# A nanobody against glutamyl-tRNA amidotransferase

The target is glutamyl-tRNA amidotransferase from *Burkholderia ubonensis*.

Target sequence: MTTLIERIRQDALAARKARETEKGTFLITLLAEAAKVGKDDGNRESTDAEVTAVIKKFIKNTDETLRALGDKAPESRARLEAELAILQAYLPRQATEDEVRASVARYVAELLERNPKQMGVVMGKLNAEFDGNFDKGLASKLVKEALAG

Starting nanobody, numbered sequentially along the chain: QVQLQESGGGLVAAGGSLRLSCAASGNISRFGSLGWYRQAPGKERELVASIIGRNITQYADSVKGRFTISRDNAKNTVYLAMASLKPEDTAVYYCAARELSLSGSGGRLGVKYTYWGQGTQVTVSS

Predicted structure:
């Protein structure tokens, strides 16, 4: 029932009440960026999909910063790692490589004929099963390999 | 208190492969990051690979494309698959699990505790 943006807002308030200052500041920043999407588009509430996209952008930017830091600035690295963990808790679970492999094997085995033109069929079944929450590059590679064999 | 135990080290020829395992005595899904570090003789311990949060992976430039970190939460085990090994990969490899701090002293984000394994030796001969 609670929207994703409302959940973030509630978590920011809870962090402030618990004197988790850095977490609270971080969540307020995330909330502001998430809210901006709907505000800029008709002054409405941002949808869960729009908020998820903002979260994914934050993750991408933080990941890039961590790669640039390497082992340098260990306190900054530790803070960014904590921020990534917070962000990922808002996202739906992503299917593991093992889960994708098992489903690919099952869907390919269900085909009447195995040929490369059935890539889209298998990818569509994967998308329906996992609601798009899987590594599409990995899945495409696994499907291609399974159809060729 | 969590105990970490590495296994899978040993002597291997250059170009070869090894798979390190790190068995934890407790639930690894509670850690904010899981990682592998290494220390060659006379050098400081360095980060090799880490999993941050659910599934974000990072690698040292020297091992990128050759090493893969993974985990199995059901078995409470972290893995490091090492391929195309080079003599400069020779080191003691340590598993680490990092408990994140989201509160506490001064309201700071960061690492609360790091738990370390005892290490496993990897030696790559030319």

All structures and binding outcomes here are predictions from a modelled interface, not measurements.

## CDR2 and the CDR3 loop

Candidate 1 combines p.Asn55Ser and p.Gln58Asn in CDR2. Binder Asn55 hydrogen-bonds to target Gln94 and, through its backbone, to target Gln88, while binder Gln58 hydrogen-bonds to target Asp63 and rests against Leu66. The pair is predicted to weaken binding. No reliable pose emerges; either shorter side chain may fall short of its partner.

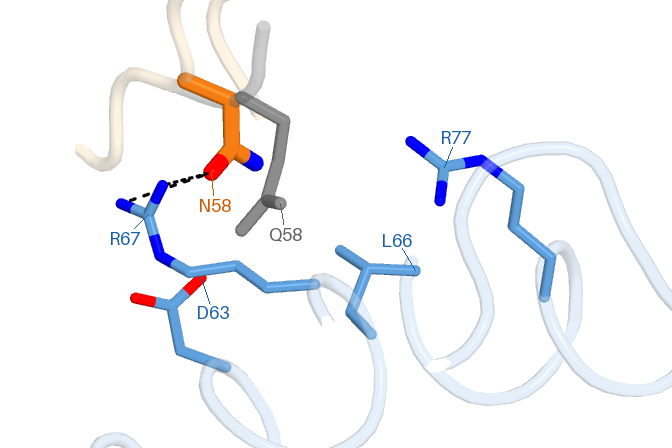
The p.Gln58Asn site, with the old side chain gray, the new one orange, and target Asp63, Leu66, Arg67 and Arg77 blue. In every panel, a dashed line is a polar contact in that particular model; the text follows the consensus of the predictions, so the two can differ.

Candidate 2 carries p.Ser50Tyr, at a CDR2 serine that only grazes target Arg77. It ranks lower than the parent sequence. Its placement is uncertain, but a plausible explanation is that the site lacks room for an aromatic ring.

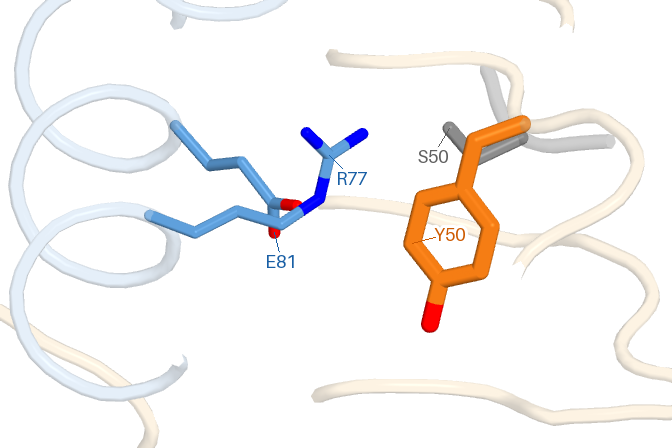
The p.Ser50Tyr mutation beside target Arg77 and Glu81.

Candidate 3 pairs p.Gln58Asn with p.Ser103Phe, changing the contact with target Asp63 and Leu66 along with a CDR3 serine lying against target Glu20. Predicted binding is sharply reduced, with no dependable pose. Both candidates with binder Asn58 fare poorly, though neither separates its effect from that of the accompanying mutation.

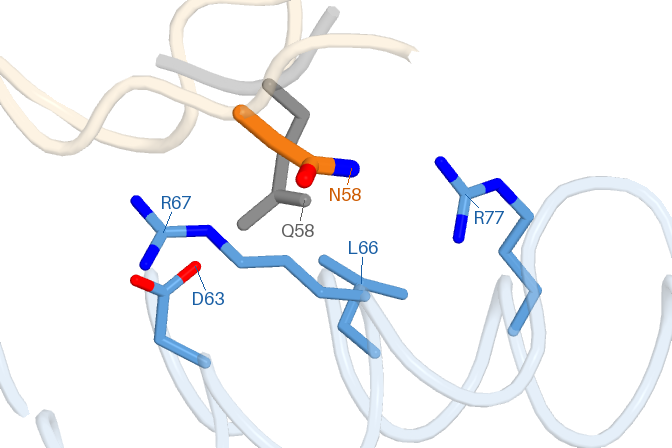
The p.Gln58Asn mutation among target Asp63, Leu66, Arg67 and Arg77.

Candidate 4 introduces p.Arg54Leu and p.Gly107Glu. In CDR2, Arg54 lies against target Gln88 and hydrogen-bonds to the backbone of Gln88, Leu91 and Pro92. In CDR3, Gly107 bonds backbone to backbone with target Thr21 and Glu22. The predicted effect is negative, and the new contacts are unresolved. Leucine's side chain cannot donate hydrogen bonds, and glutamate brings bulk and negative charge to an acidic stretch, so either could be responsible.

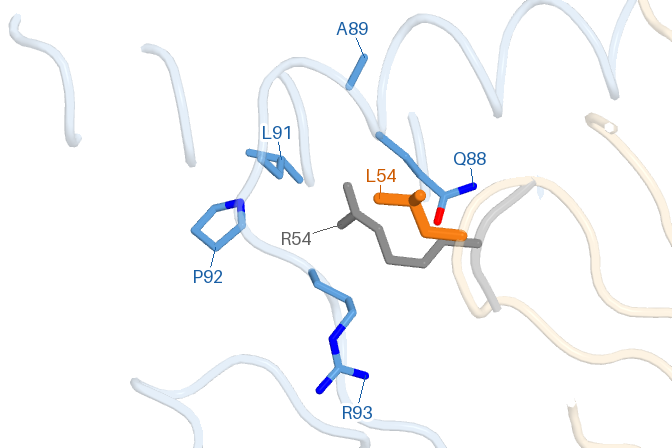
The p.Arg54Leu mutation with target Gln88, Leu91, Pro92 and Arg93.

## Hydrophobic contacts with target Leu84 and Ile86

Candidate 5 makes the mutation p.Leu102Ile, where the CDR3 leucine leans on target Ile86. Predicted binding is essentially unchanged, and the parent sequence stays. Isoleucine keeps that contact and adds target Lys23, while binder Arg54 loses its packing against target Gln88. The site appears to accept either branching pattern.

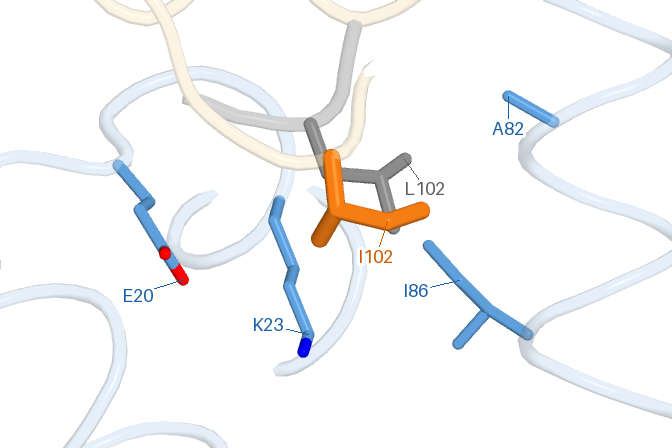
The p.Leu102Ile mutation near target Glu20, Lys23, Ala82 and Ile86.

Candidate 6 combines p.Ile52Leu and p.Arg108Ala. Ile52 in CDR2 sits against target Glu81 and Leu84 and makes a backbone hydrogen bond to Gln88; Arg108 in CDR3 lies along target Glu22. The candidate ranks about level and is not kept. Binder Leu52 preserves the packing without the hydrogen bond, and Ala108 scarcely reaches the target. Elsewhere, binder Ser33 gains a hydrogen bond to target Glu81 and binder Leu100 loses its packing on target Ala82, so gains may offset losses.

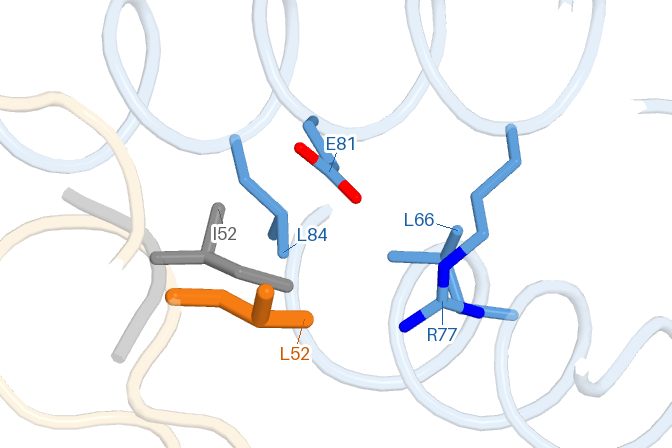
The p.Ile52Leu mutation with target Leu66, Arg77, Glu81 and Leu84.

Candidate 7 brings p.Leu102Phe and p.Gly110Ser to CDR3, where Leu102 contacts target Ile86 and Gly110 brushes target Ala78, Arg79 and Ala82. It ranks higher and becomes the parent sequence. Binder Phe102 spans target Glu20, Lys23 and Ile86, binder Ser110 only skims target Ala78, and binder Ser103 gives up its packing against target Glu20. The broad ring plausibly covers both the isoleucine and the aliphatic stems of the charged residues, although its contribution is not isolated.

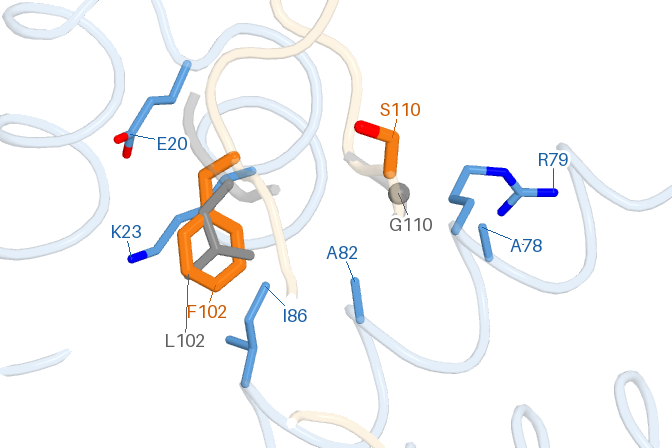
The p.Leu102Phe and p.Gly110Ser mutations with target Glu20, Lys23, Ala78, Arg79, Ala82 and Ile86.

## The CDR3 backbone and target Asp63 and Glu81

Candidate 8 carries only p.Gly107Ala, at the glycine whose backbone pairs with target Thr21 and Glu22. This single methyl group is predicted to weaken binding greatly, and no trustworthy pose remains. The close backbone approach may leave no space for a side chain, or the loop may need torsion angles that favor glycine. Either would also fit the earlier result with glutamate.

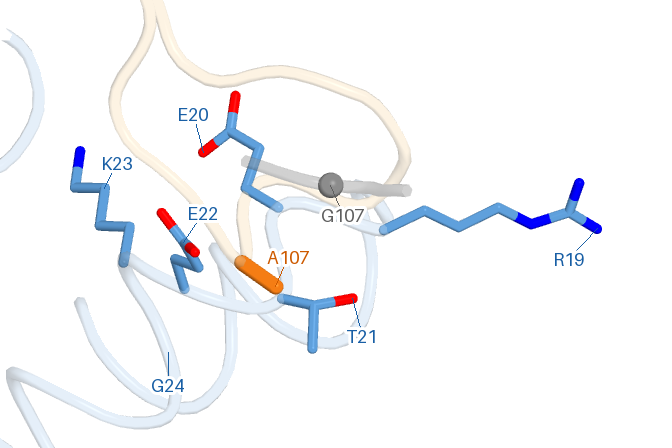
The p.Gly107Ala variant laid onto the parent's pose, beside target residues Arg19 to Gly24.

Candidate 9 introduces p.Ser33Arg in CDR1, where the serine of the current parent sequence hydrogen-bonds to target Glu81. It ranks far lower and cannot be placed with confidence. Although arginine complements glutamate in charge, it is probably too long for a gap that serine already bridges.

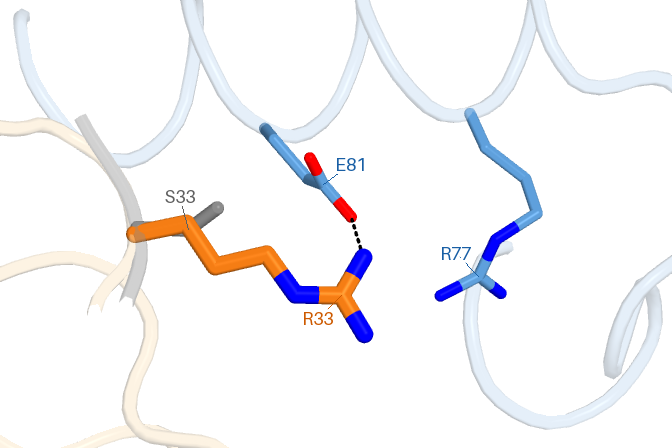
The p.Ser33Arg mutation beside target Arg77 and Glu81.

Candidate 10 joins p.Gln58His to the reversion p.Ser110Gly. Binder Gln58 now hydrogen-bonds to both the side chain and backbone of target Asp63 and contacts Leu66 and Arg67, while binder Ser110 lightly touches target Ala78. Predicted binding is improved, and both mutations are carried forward. Binder His58 keeps the side-chain bond and the packing, and Gly110 again brushes target Ala78, Arg79 and Ala82. An imidazole may present its hydrogen-bonding group more rigidly than glutamine does, but the restored glycine could also contribute.

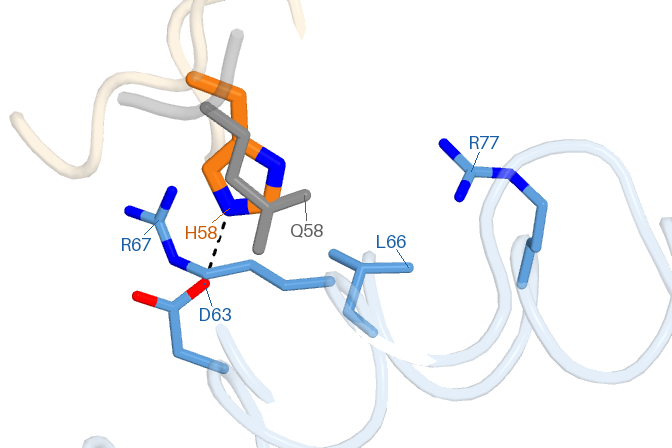
The p.Gln58His mutation among target Asp63, Leu66, Arg67 and Arg77.

Candidate 11 combines p.Ser33Asn and p.Ile52Glu. Both original residues meet target Glu81, the serine by a hydrogen bond and the isoleucine by packing that extends to target Leu84. The predicted effect is strongly negative, with no reliable structure to inspect. A carboxylate beside target Glu81 would probably be repelled, and asparagine may fit poorly in the serine's place.

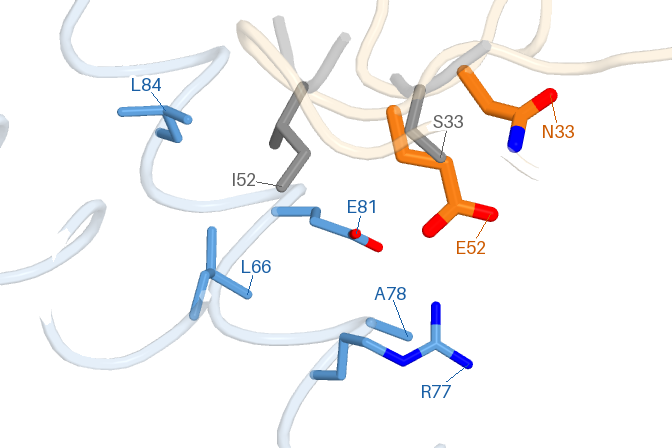
The p.Ile52Glu and p.Ser33Asn mutations near target Arg77, Glu81 and Leu84.

Candidate 12 pairs p.Ser33Gly with p.Gly110Ala, altering the hydrogen-bond partner of target Glu81 and the glycine next to target Ala78, Arg79 and Ala82. It ranks far lower, and its pose is uncertain. Loss of the hydroxyl is one possible cause. Crowding by alanine is another, though serine is accommodated at that position in candidate 7.

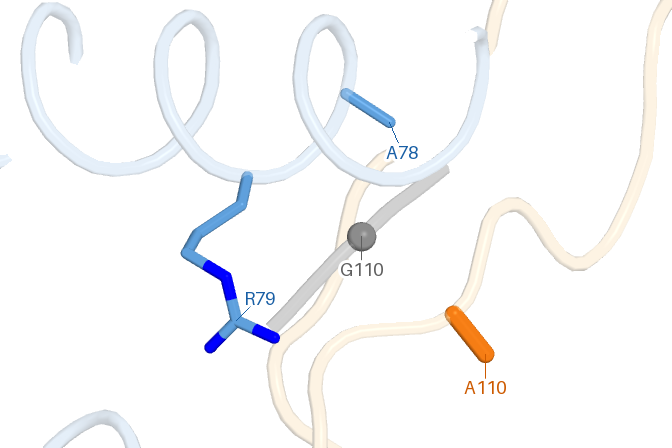
The p.Gly110Ala mutation beside target Ala78 and Arg79.

## Target Glu81 to Gln94: a helix and its adjoining loop

Candidate 13 carries p.Asn55Trp, at a CDR2 residue that in this parent sequence makes just a backbone hydrogen bond to target Gln88. The mutation is predicted to strengthen binding greatly and is retained. Tryptophan keeps that bond and spreads across target Gln88, Leu91, Arg93 and Gln94. Binder Tyr59 gains packing and a hydrogen bond with target Asp98, while binder Arg54 loses its bond to target Pro92. The indole likely buries loop surface that a small side chain leaves exposed.

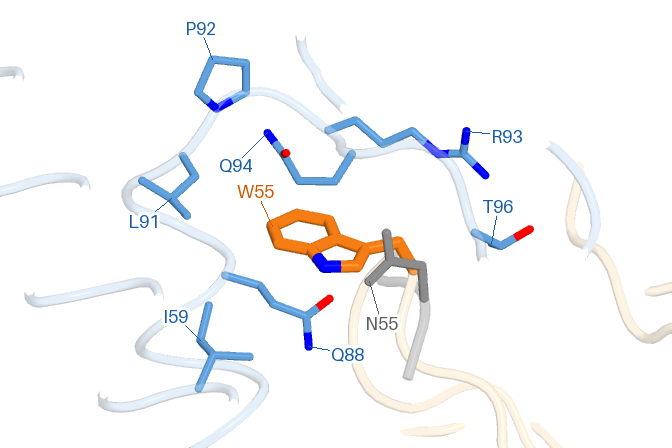
The p.Asn55Trp mutation with target Gln88, Leu91, Arg93 and Gln94.

Candidate 14 introduces p.Arg98Ile in CDR3, where the arginine forms a salt bridge with target Glu81. Predicted binding is about the same, so the parent sequence keeps arginine. Isoleucine makes only glancing contact with the glutamate. The salt bridge seems to add little, perhaps because its attraction is offset by the cost of shedding water.

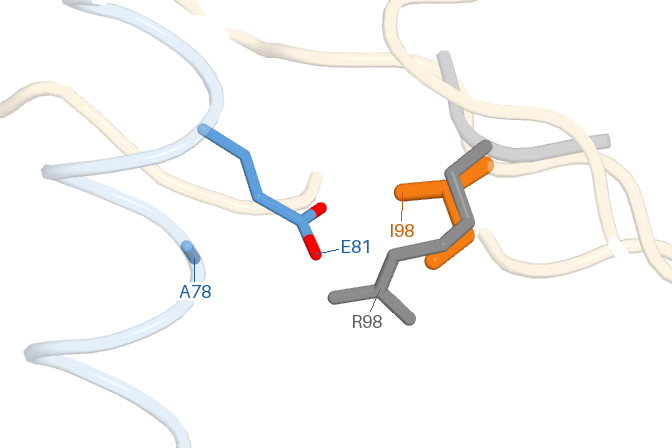
The p.Arg98Ile mutation near target Ala78 and Glu81.

## CDR2 and CDR3 against the target helices

Candidate 15 combines p.Ile52Pro and p.Arg108Leu. Binder Ile52 contacts target Glu81, Leu84 and Gln88, while binder Arg108 lies along target Glu22 and now forms a salt bridge with Glu75. Predicted binding is much reduced. Proline preserves the isoleucine's contacts, but leucine loses the salt bridge and hardly reaches target Glu22. Binder Gly107 loses both backbone bonds, binder Leu109 leaves target Ile86, and binder Lys64 nears the like-charged target Arg67. CDR3 appears to be unseated, though either mutation could be the cause.

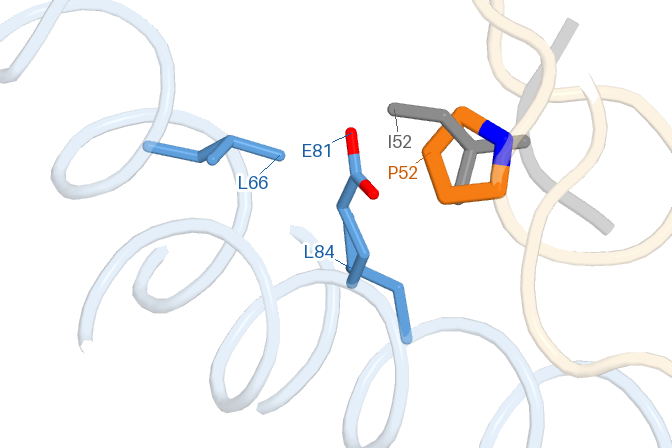
The p.Ile52Pro mutation with target Leu66, Glu81 and Leu84.

Candidate 16 carries p.Trp55Thr and p.Leu109Trp. Binder Trp55 covers target Gln88 and the following loop, while Leu109 in CDR3 nestles among target Glu22, Lys23, Arg79, Ala82 and Ile86. The candidate ranks far lower. Threonine hydrogen-bonds to target Gln88 but abandons the loop packing, and binder Tyr59 and Val111 lose their contacts with target Asp98 and Ala78, respectively. Binder Trp109 adds target Phe26 and Glu83 to its neighbors. These additions may fail to repay the uncovered loop, or the larger ring may itself strain the fit.

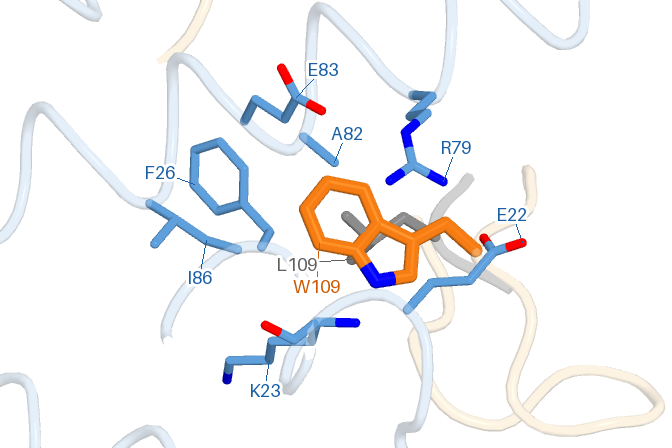
The p.Leu109Trp mutation among target Glu22, Lys23, Phe26, Arg79, Ala82, Glu83 and Ile86.

Candidate 17 introduces p.His58Phe, at the histidine that hydrogen-bonds to target Asp63 and rests on Leu66 and Arg67. The predicted effect is negative. Phenylalanine contacts target Arg67 and Gly70, losing both Asp63 and Leu66. A ring alone seems insufficient: the site apparently favors a polar group that reaches the aspartate, as glutamine and histidine do.

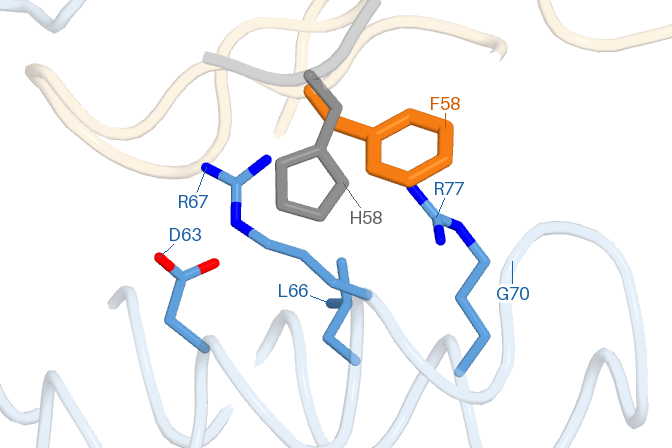
The p.His58Phe mutation with target Asp63, Leu66, Arg67 and Gly70.

## The whole interface

The best design is candidate 13, which ranks far higher than the start and carries p.Asn55Trp, p.Gln58His and p.Leu102Phe. Its interface is modelled with confidence.

Final sequence: QVQLQESGGGLVAAGGSLRLSCAASGNISRFGSLGWYRQAPGKERELVASIIGRWITHYADSVKGRFTISRDNAKNTVYLAMASLKPEDTAVYYCAARELSFSGSGGRLGVKYTYWGQGTQVTVSS

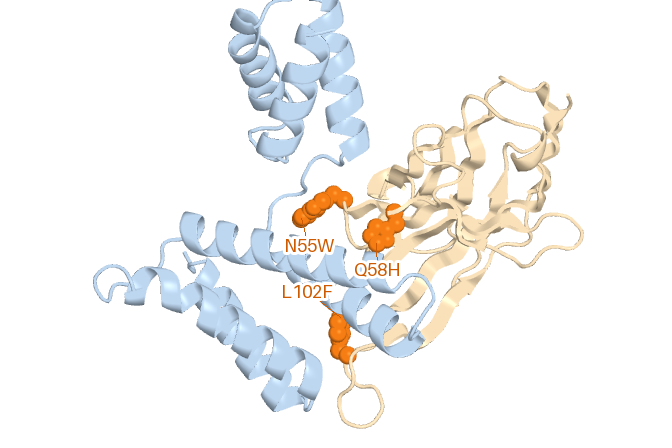
The final complex, with the target pale blue, the binder pale orange and the side chains that differ from the start as orange spheres.

The predictions favor a binder that engages this target through both CDR2 and CDR3. In CDR2, the clearest preference is for tryptophan at position 55, covering target Gln88 and the loop beyond it. Binder position 58 suits a side chain such as histidine that can bond to target Asp63 while packing against the helix. Binder position 52 accepts isoleucine or leucine against target Glu81 and Leu84.

In CDR3, the predictions favor glycine at position 107 for backbone pairing and a hydrophobic residue at 102, with phenylalanine in the highest-ranked designs. In CDR1, they favor the small, polar Ser33 beside target Glu81. Binder Arg54 and Leu109 make extensive contacts and appear worth keeping, although neither is varied alone, whereas the salt bridge from binder Arg98 seems dispensable.

The predictions argue most directly against a side chain at binder position 107, arginine at 33, tyrosine at 50 and phenylalanine at 58. Paired mutations also cast doubt on asparagine at 58 and on glutamate or proline at 52. Overall, they favor added bulk where target surface lies open, and small residues where the two chains already come close.